Researcher: This site on an antirestriction protein from Burkholderiaceae is largely helical and mixes exposed hydrophobic side chains with charges of both signs. How does a minibinder cover the greasy parts while satisfying the charged ones?

The target sequence is: MNEVNAVAVAVTSSVVPDRQREGFFPRHLGRYFLQGEGMMFDWARRLSVDYNGGSWTFFDLSNGGFFAAPDHHGNFHVEWNLNSFIGDLPAESFGIVVTLFALCHLAELTSDDAIIERFHLLREFALTHKDAAQIFRAID

The starting binder is: HARYTLEELPKKFEHQVEESDDGKRLVWVNYDRKKNTYYEYIFDLEDGLFVLVDERARPRQKP

Computed backbone of the complex, before any changes:
């Protein structure tokens, strides 16, 4: 059986150009945009000793979601005690994990519908990601 | 006090980040790259126009 029986549309990502970077968190997170930006950096620091600040690339998703990933050419060693995850993630996978932690945390604090939606939209993208197995282990 | 129609706001301000449930309060932000700071502009609807009632500086956290 090689026929597709599900109506699944693959979610794609695109890089946000430099001229549009300052609007990225405002248009996704609204009034919580500064808190959300700060949570991204804080979660990156919590999850990996390899994160030492620096620039990030911003990604819009075709379903309206987003994520950001640190500009880094190597893997991030990731550890999270609450779910016992230990693993090495490339920068894009690490960025997706960090963004999911930040969105979950921000949604928990605010109960904001747009933030809750962004969590689910990014989770949808992650389901078909080449590194899905590691990403979902990390956020479990 | 500076007063704007809804159509004028995006011509002067960069991003709307908040609208109250009744639509009578808006918050817009502009980014100052030299200071790495967002400036929030708070508007109340009065007599059909949005009146600037407050401005706040919100510095960005460094990555």
């Amino acid at each position: 059986m090689n026929e597709v029986n599900a109506v699944a549309v693959a979610v794609t990502s695109s890089v946000v150009p430099d001229r549009q970077r300052e609007g990225f968190f405002p248009r996704h997170l609204g009034r919580y945009f500064l808190q959300g930006e700060g949570m991204m950096f804080d979660w990156a620091r919590r999850l990996s000793v390899d994160y030492n600040g620096g620039s990030w690339t911003f990604f819009d998703l075709s379903n309206g979601g987003f994520f950001a990933a640190p500009d880094h050419h190597g893997n991030f060693h990731v550890e999270w005690n609450l779910n016992s995850f230990i693993g090495d993630l490339p920068a894009e996978s690490f960025g997706i994990v960090v963004t999911l932690f930040a969105l979950c945390h921000l949604a928990e604090l605010t109960s904001d519908d747009a933030i809750i939606e962004r969590f689910h939209l990014l989770r949808e993208f992650a389901l078909t990601h080449k590194d899905a197995a590691q990403i979902f282990r990390a956020i479990d | 006090h500076a007063r704007y129609t809804l159509e004028e706001l995006p011509k002067k301000f960069e991003h709307q980040v908040e609208e109250s449930d009744d639509g009578k309060r808006l918050v817009w932000v502009n980014y100052d790259r030299k200071k790495n700071t967002y400036y929030e502009y708070i508007f109340d609807l009065e007599d059909g126009l949005f009146v600037l009632v407050d401005e706040r500086a919100r510095p960005r956290q460094k990555p």

Modeller: We can follow that through mutants, each compared with the template, meaning the best design so far. Every structure and effect on binding here is a computational judgement from a modelled interface, not a measurement.

Researcher: Take H to W at position 15, where the binder's first strand rests on target G23. What is the consequence for engagement?

Modeller: Probably much stronger engagement, and this becomes the template. W15 covers target E22, G23 and P26, and binder Y38 gains packing against E22. Glycine has no side chain, so it likely leaves room for a broad ring to lie against the helix.

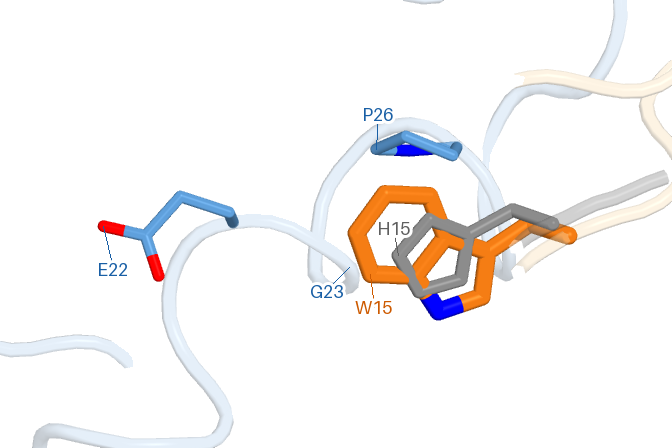
H to W at position 15 beside target E22, G23 and P26, with the old side chain gray, the new one orange and target residues blue. Here and below, any dashes link polar atoms that lie close in one sampled model; only those that persist from model to model count as bonds in the text.

Researcher: Rate V to M at position 17, R to A at position 33 and R to K at position 58 together. V17 touches target P26, G30 and F33 and shares a backbone hydrogen bond with R31. Binder R33 pairs with target E22, and R58 touches target L34.

Modeller: They are predicted to hurt badly, leaving no reliable bound arrangement. Alanine cannot form the salt bridge, and methionine may crowd the backbone contact, but the blame cannot be apportioned.

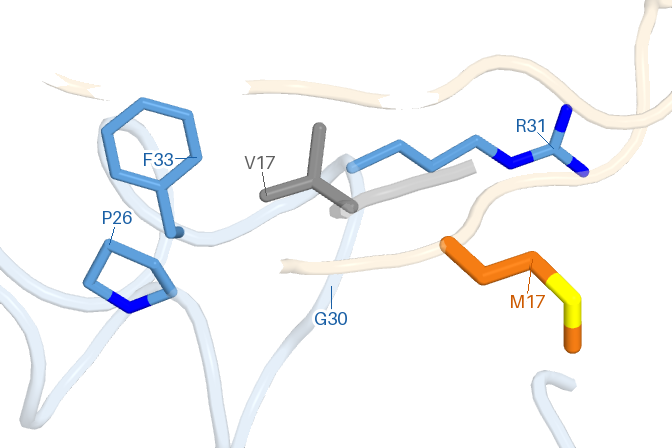
V to M at position 17, overlaid on the template's pose, with target P26, G30, R31 and F33.

Researcher: Now combine Y to L at position 31, R to P at position 60 and K to R at position 62. Y31 lies against target E22, R60 pairs with E22 and E37, and K62 grazes F41 and R45. Which binds more tightly, mutant or template?

Modeller: The template, by a wide predicted margin. The mutant finds no convincing placement. Proline removes a charge and constrains the loop, which may matter, though no substitution is isolated.

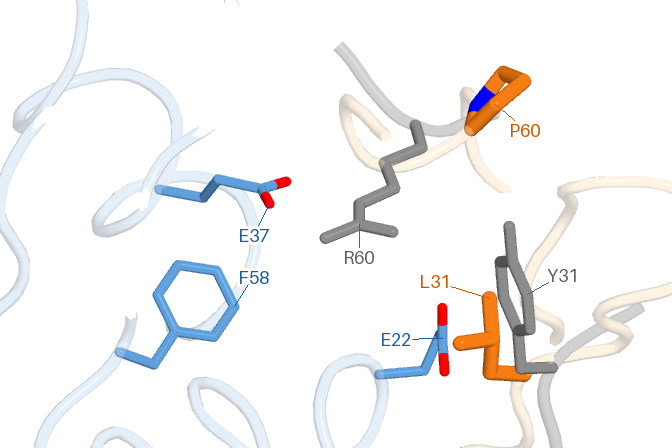
R to P at position 60 and Y to L at position 31, overlaid on the template's pose, with target E22 and E37.

Researcher: What follows from R to M at position 58 alone? This fourth-strand arginine lies against target L34.

Modeller: Probably stronger engagement, so M58 is carried forward. It still touches L34. Methionine likely keeps the flexible reach without bringing a charge to a hydrophobic surface.

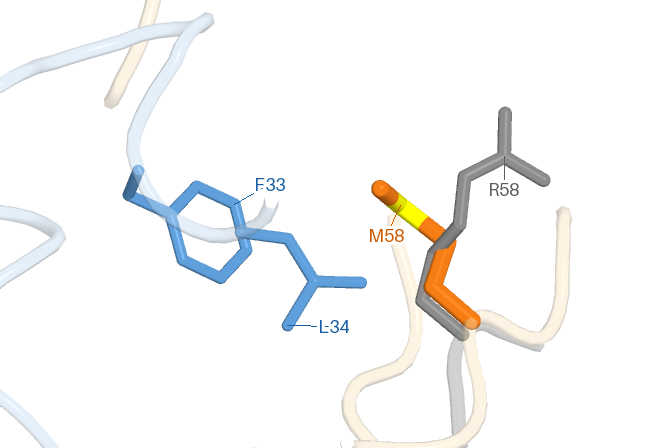
R to M at position 58, with target F33 and L34.

Researcher: Does Y to L at position 38 help or hurt? This third-strand tyrosine touches target E22, F33 and L34 and hydrogen-bonds to the E22 backbone.

Modeller: It is expected to hurt severely, and the model cannot place the binder with confidence. Leucine lacks both ring and hydroxyl, so it presumably cannot span the hydrophobic patch and reach that backbone.

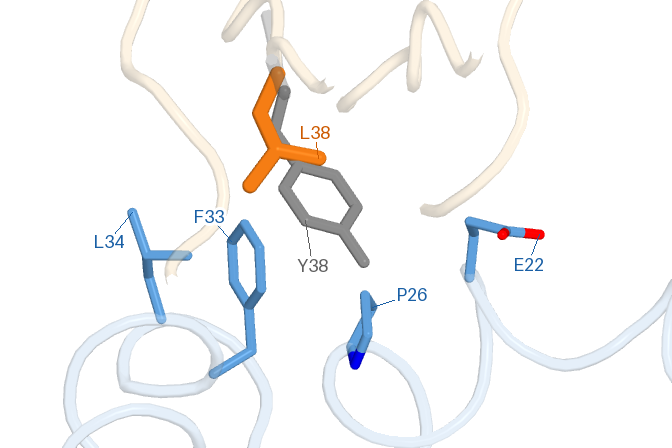
Y to L at position 38, overlaid on the template's pose, with target E22, P26, F33 and L34.

Researcher: Compare the template with a mutant carrying E to D at position 14, L to E at position 49 and Q to R at position 61. E14 and L49 make no lasting target contact, while Q61 skims target L34, E37, G38 and F41.

Modeller: The mutant is predicted to bind more tightly, and all three substitutions enter the template. R61 forms a salt bridge with target D42 and rests on G38, hydrogen-bonding to its backbone, although it nears the like-charged R45. Binder M58 shifts from target L34 to F33. D14 and E49 still make no steady contact, so R61 is the plausible contributor, but it is not tested alone.

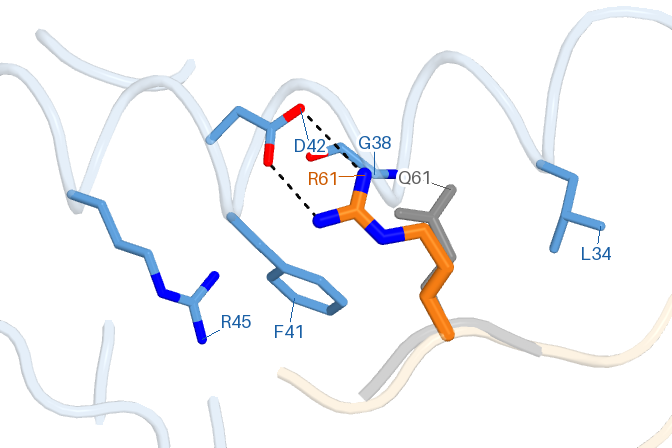
Q to R at position 61, with target G38, F41, D42 and R45.

Researcher: What does M to F at position 58 do to engagement, with the methionine now on target F33?

Modeller: Probably a large weakening. F58 touches target L34 instead. Hydrophobicity alone seems insufficient, and a rigid ring may fit poorly where a flexible chain can adjust.

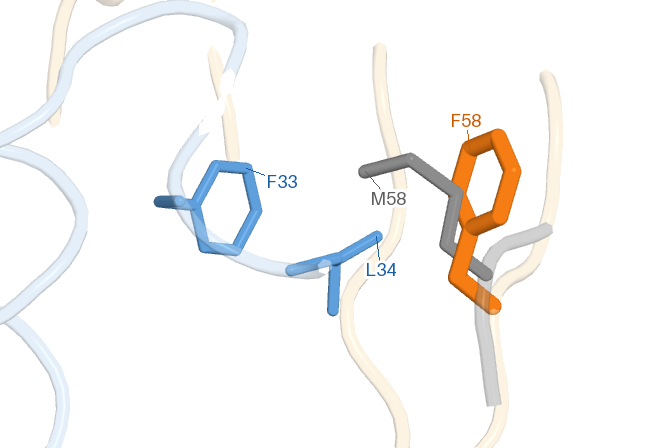
M to F at position 58, with target F33 and L34.

Researcher: Rate P to E at position 63. This terminal proline sits against target F41 and G54, and its backbone hydrogen-bonds to R45.

Modeller: It hurts, in the prediction. E63 touches target F41, Y51 and G53, hydrogen-bonds to Y51 and pairs with R45, while binder R61 moves its packing from target G38 to F41. These attractive contacts do not explain the loss. Perhaps proline's rigidity holds the tail in place.

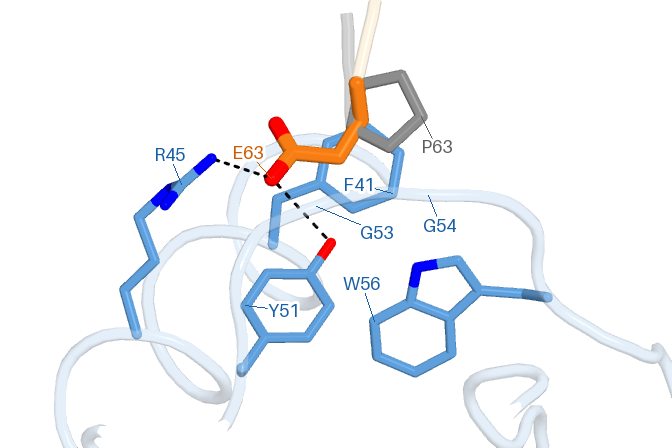
P to E at position 63, with target F41, R45, Y51, G53 and G54.

Researcher: Binder R33 reaches from a loop to pair with target E22. Does R to M at position 33 bind more tightly than the template?

Modeller: The template is expected to be tighter. M33 has no persistent target contact, which suggests that the positive charge is what makes this position useful.

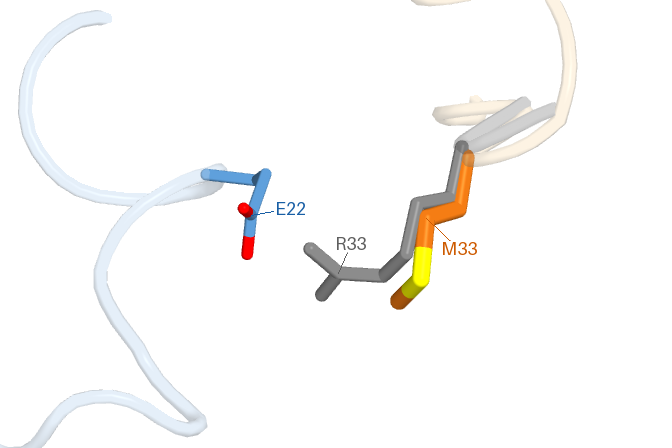
R to M at position 33, with target E22.

Researcher: Predict the effect of W to Y at position 15, R to P at position 33 and P to R at position 63. W15 covers target E22, G23 and P26, R33 pairs with E22, and P63 contacts F41, G54 and R45.

Modeller: Probably far weaker engagement. Y15 keeps E22 and G23 and hydrogen-bonds to the G23 backbone, but loses P26. P33 makes no steady contact. R63 touches target F41 and hydrogen-bonds to the G54 backbone, yet approaches the positive R21. Reduced coverage, the lost salt bridge and repulsion could each contribute.

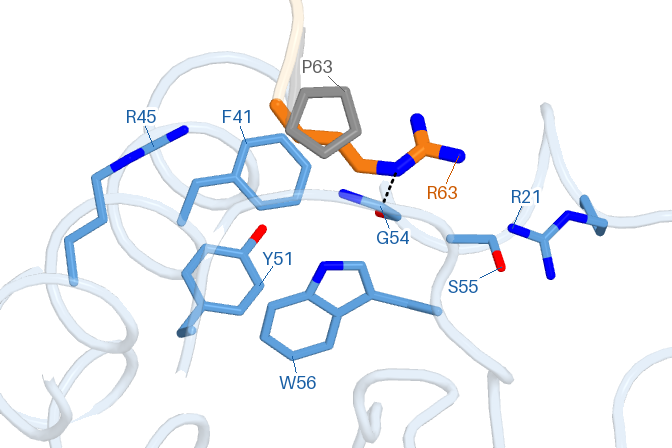
P to R at position 63, with target R21, F41, R45 and G54.

Researcher: How do you rate Y to F at position 38, where the tyrosine spans target F33 and L34 and the backbone of E22?

Modeller: The prediction is that it hurts. F38 touches target P26, F33 and L34, but the E22 hydrogen bond and packing are gone. The loss is smaller than with leucine, suggesting that both ring and hydroxyl contribute.

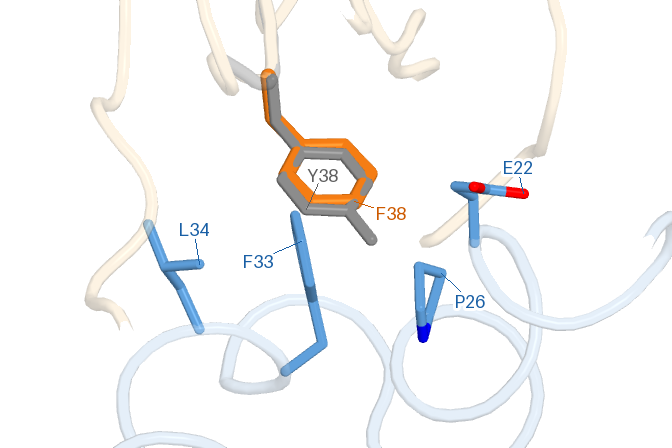
Y to F at position 38, with target E22, P26, F33 and L34.

Researcher: R60 now lies against target E37 in a salt bridge. Which is tighter, the template or the mutant with R to H at position 60?

Modeller: The template, as modelled. H60 still touches E37, but with a hydrogen bond replacing the salt bridge. Binder M58 gains target L34, while R61 loses its contacts with G38 and D42. A shorter, mostly neutral side chain may therefore unsettle the neighbouring loop too.

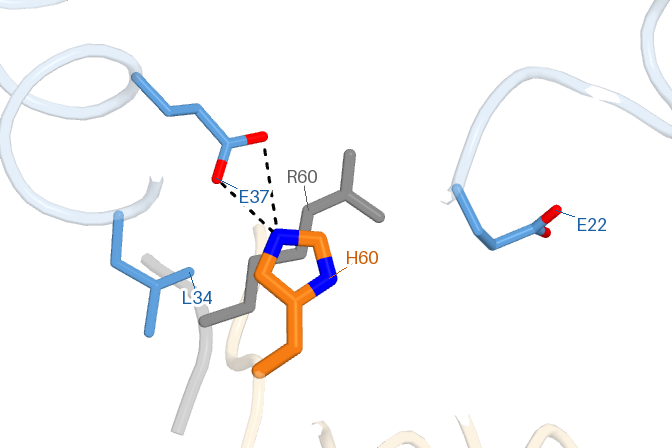
R to H at position 60, with target E22, L34 and E37.

Researcher: Consider E to Q at position 18, V to Y at position 29 and R to N at position 60. E18 pairs with target R31, V29 touches F33, and R60 pairs with E37. What happens to engagement?

Modeller: It is probably much weaker, with no dependable bound structure. Both charge pairs become impossible and tyrosine may crowd target F33, but these effects cannot be separated.

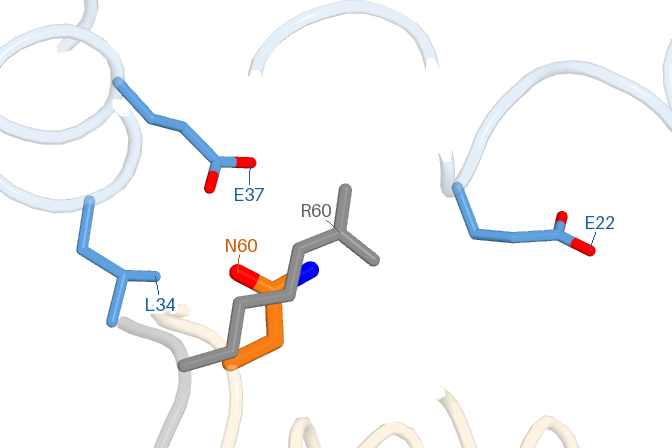
R to N at position 60, with target E22, L34 and E37.

Researcher: Is M to E at position 58 helpful, harmful or neutral, given methionine's contact with target F33?

Modeller: Harmful, by prediction. E58 touches target L34 instead, and binder V17 loses packing against target R31. A carboxylate likely suits this hydrophobic patch poorly.

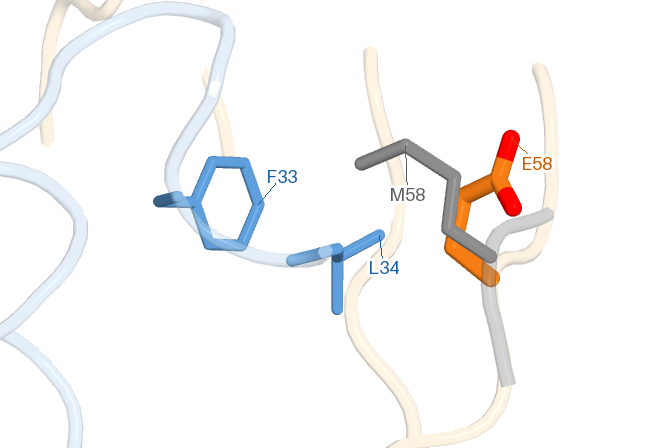
M to E at position 58, with target F33 and L34.

Researcher: Compare M to I at position 58 with the template and its methionine on target F33.

Modeller: The template is predicted to bind far more tightly. I58 also moves to target L34, and binder V17 again loses packing on target R31. Isoleucine and phenylalanine both fare worse than glutamate, so shape and flexibility may matter more here than hydrophobicity.

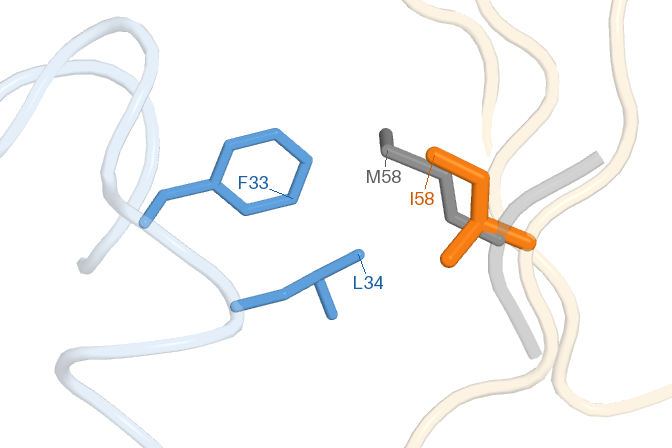
M to I at position 58, with target F33 and L34.

Researcher: What do you expect from E to K at position 18, V to L at position 29 and R to Q at position 60? The original residues meet target R31, F33 and E37, respectively.

Modeller: Probably much weaker engagement, as no trustworthy complex emerges. Lysine would face the like-charged target R31, glutamine cannot form a salt bridge, and leucine adds bulk. Any of these could be responsible.

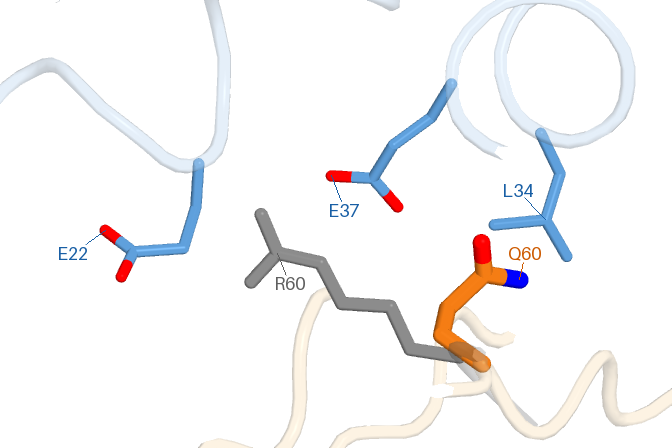
R to Q at position 60, overlaid on the template's pose, with target E22, L34 and E37.

Researcher: Which design comes out best overall?

Modeller: The template carrying D14, W15, E49, M58 and R61. Its interface is confidently modelled, and its predicted binding is far better than at the start.

Its sequence is: HARYTLEELPKKFDWQVEESDDGKRLVWVNYDRKKNTYYEYIFDLEDGEFVLVDERAMPRRKP

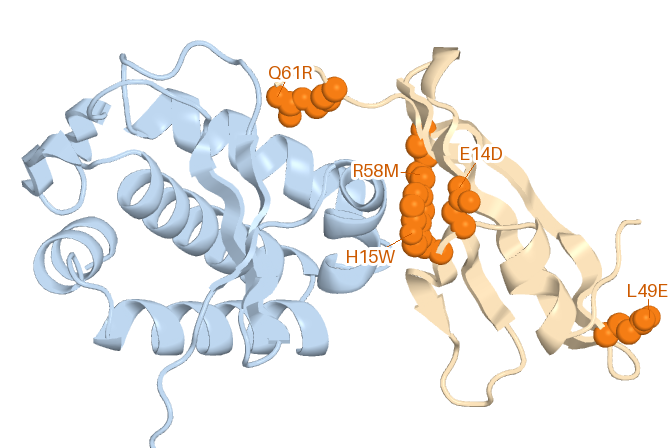
The whole final complex, with the target pale blue, the binder pale orange and side chains that differ from the start as orange spheres.

Researcher: What does this target want from a binder?

Modeller: The predictions favor a fitted hydrophobic centre. That means a broad tryptophan at binder position 15 over target G23 and P26, tyrosine at 38 covering F33 and L34 while bonding to the E22 backbone, and flexible, uncharged methionine at 58. Around these, they favor arginines at 33 and 60 facing target E22 and E37, and proline at 63 against F41.

The evidence is less direct for binder R61 facing target D42, E18 facing R31, V17 and V29 on F33, and Y31 on E22, since these change only in combinations. The predictions argue against removing the salt bridges, stripping the ring or hydroxyl from position 38, putting a ring, branch or charge at 58, and replacing the terminal proline with a charged residue, even one that gains contacts.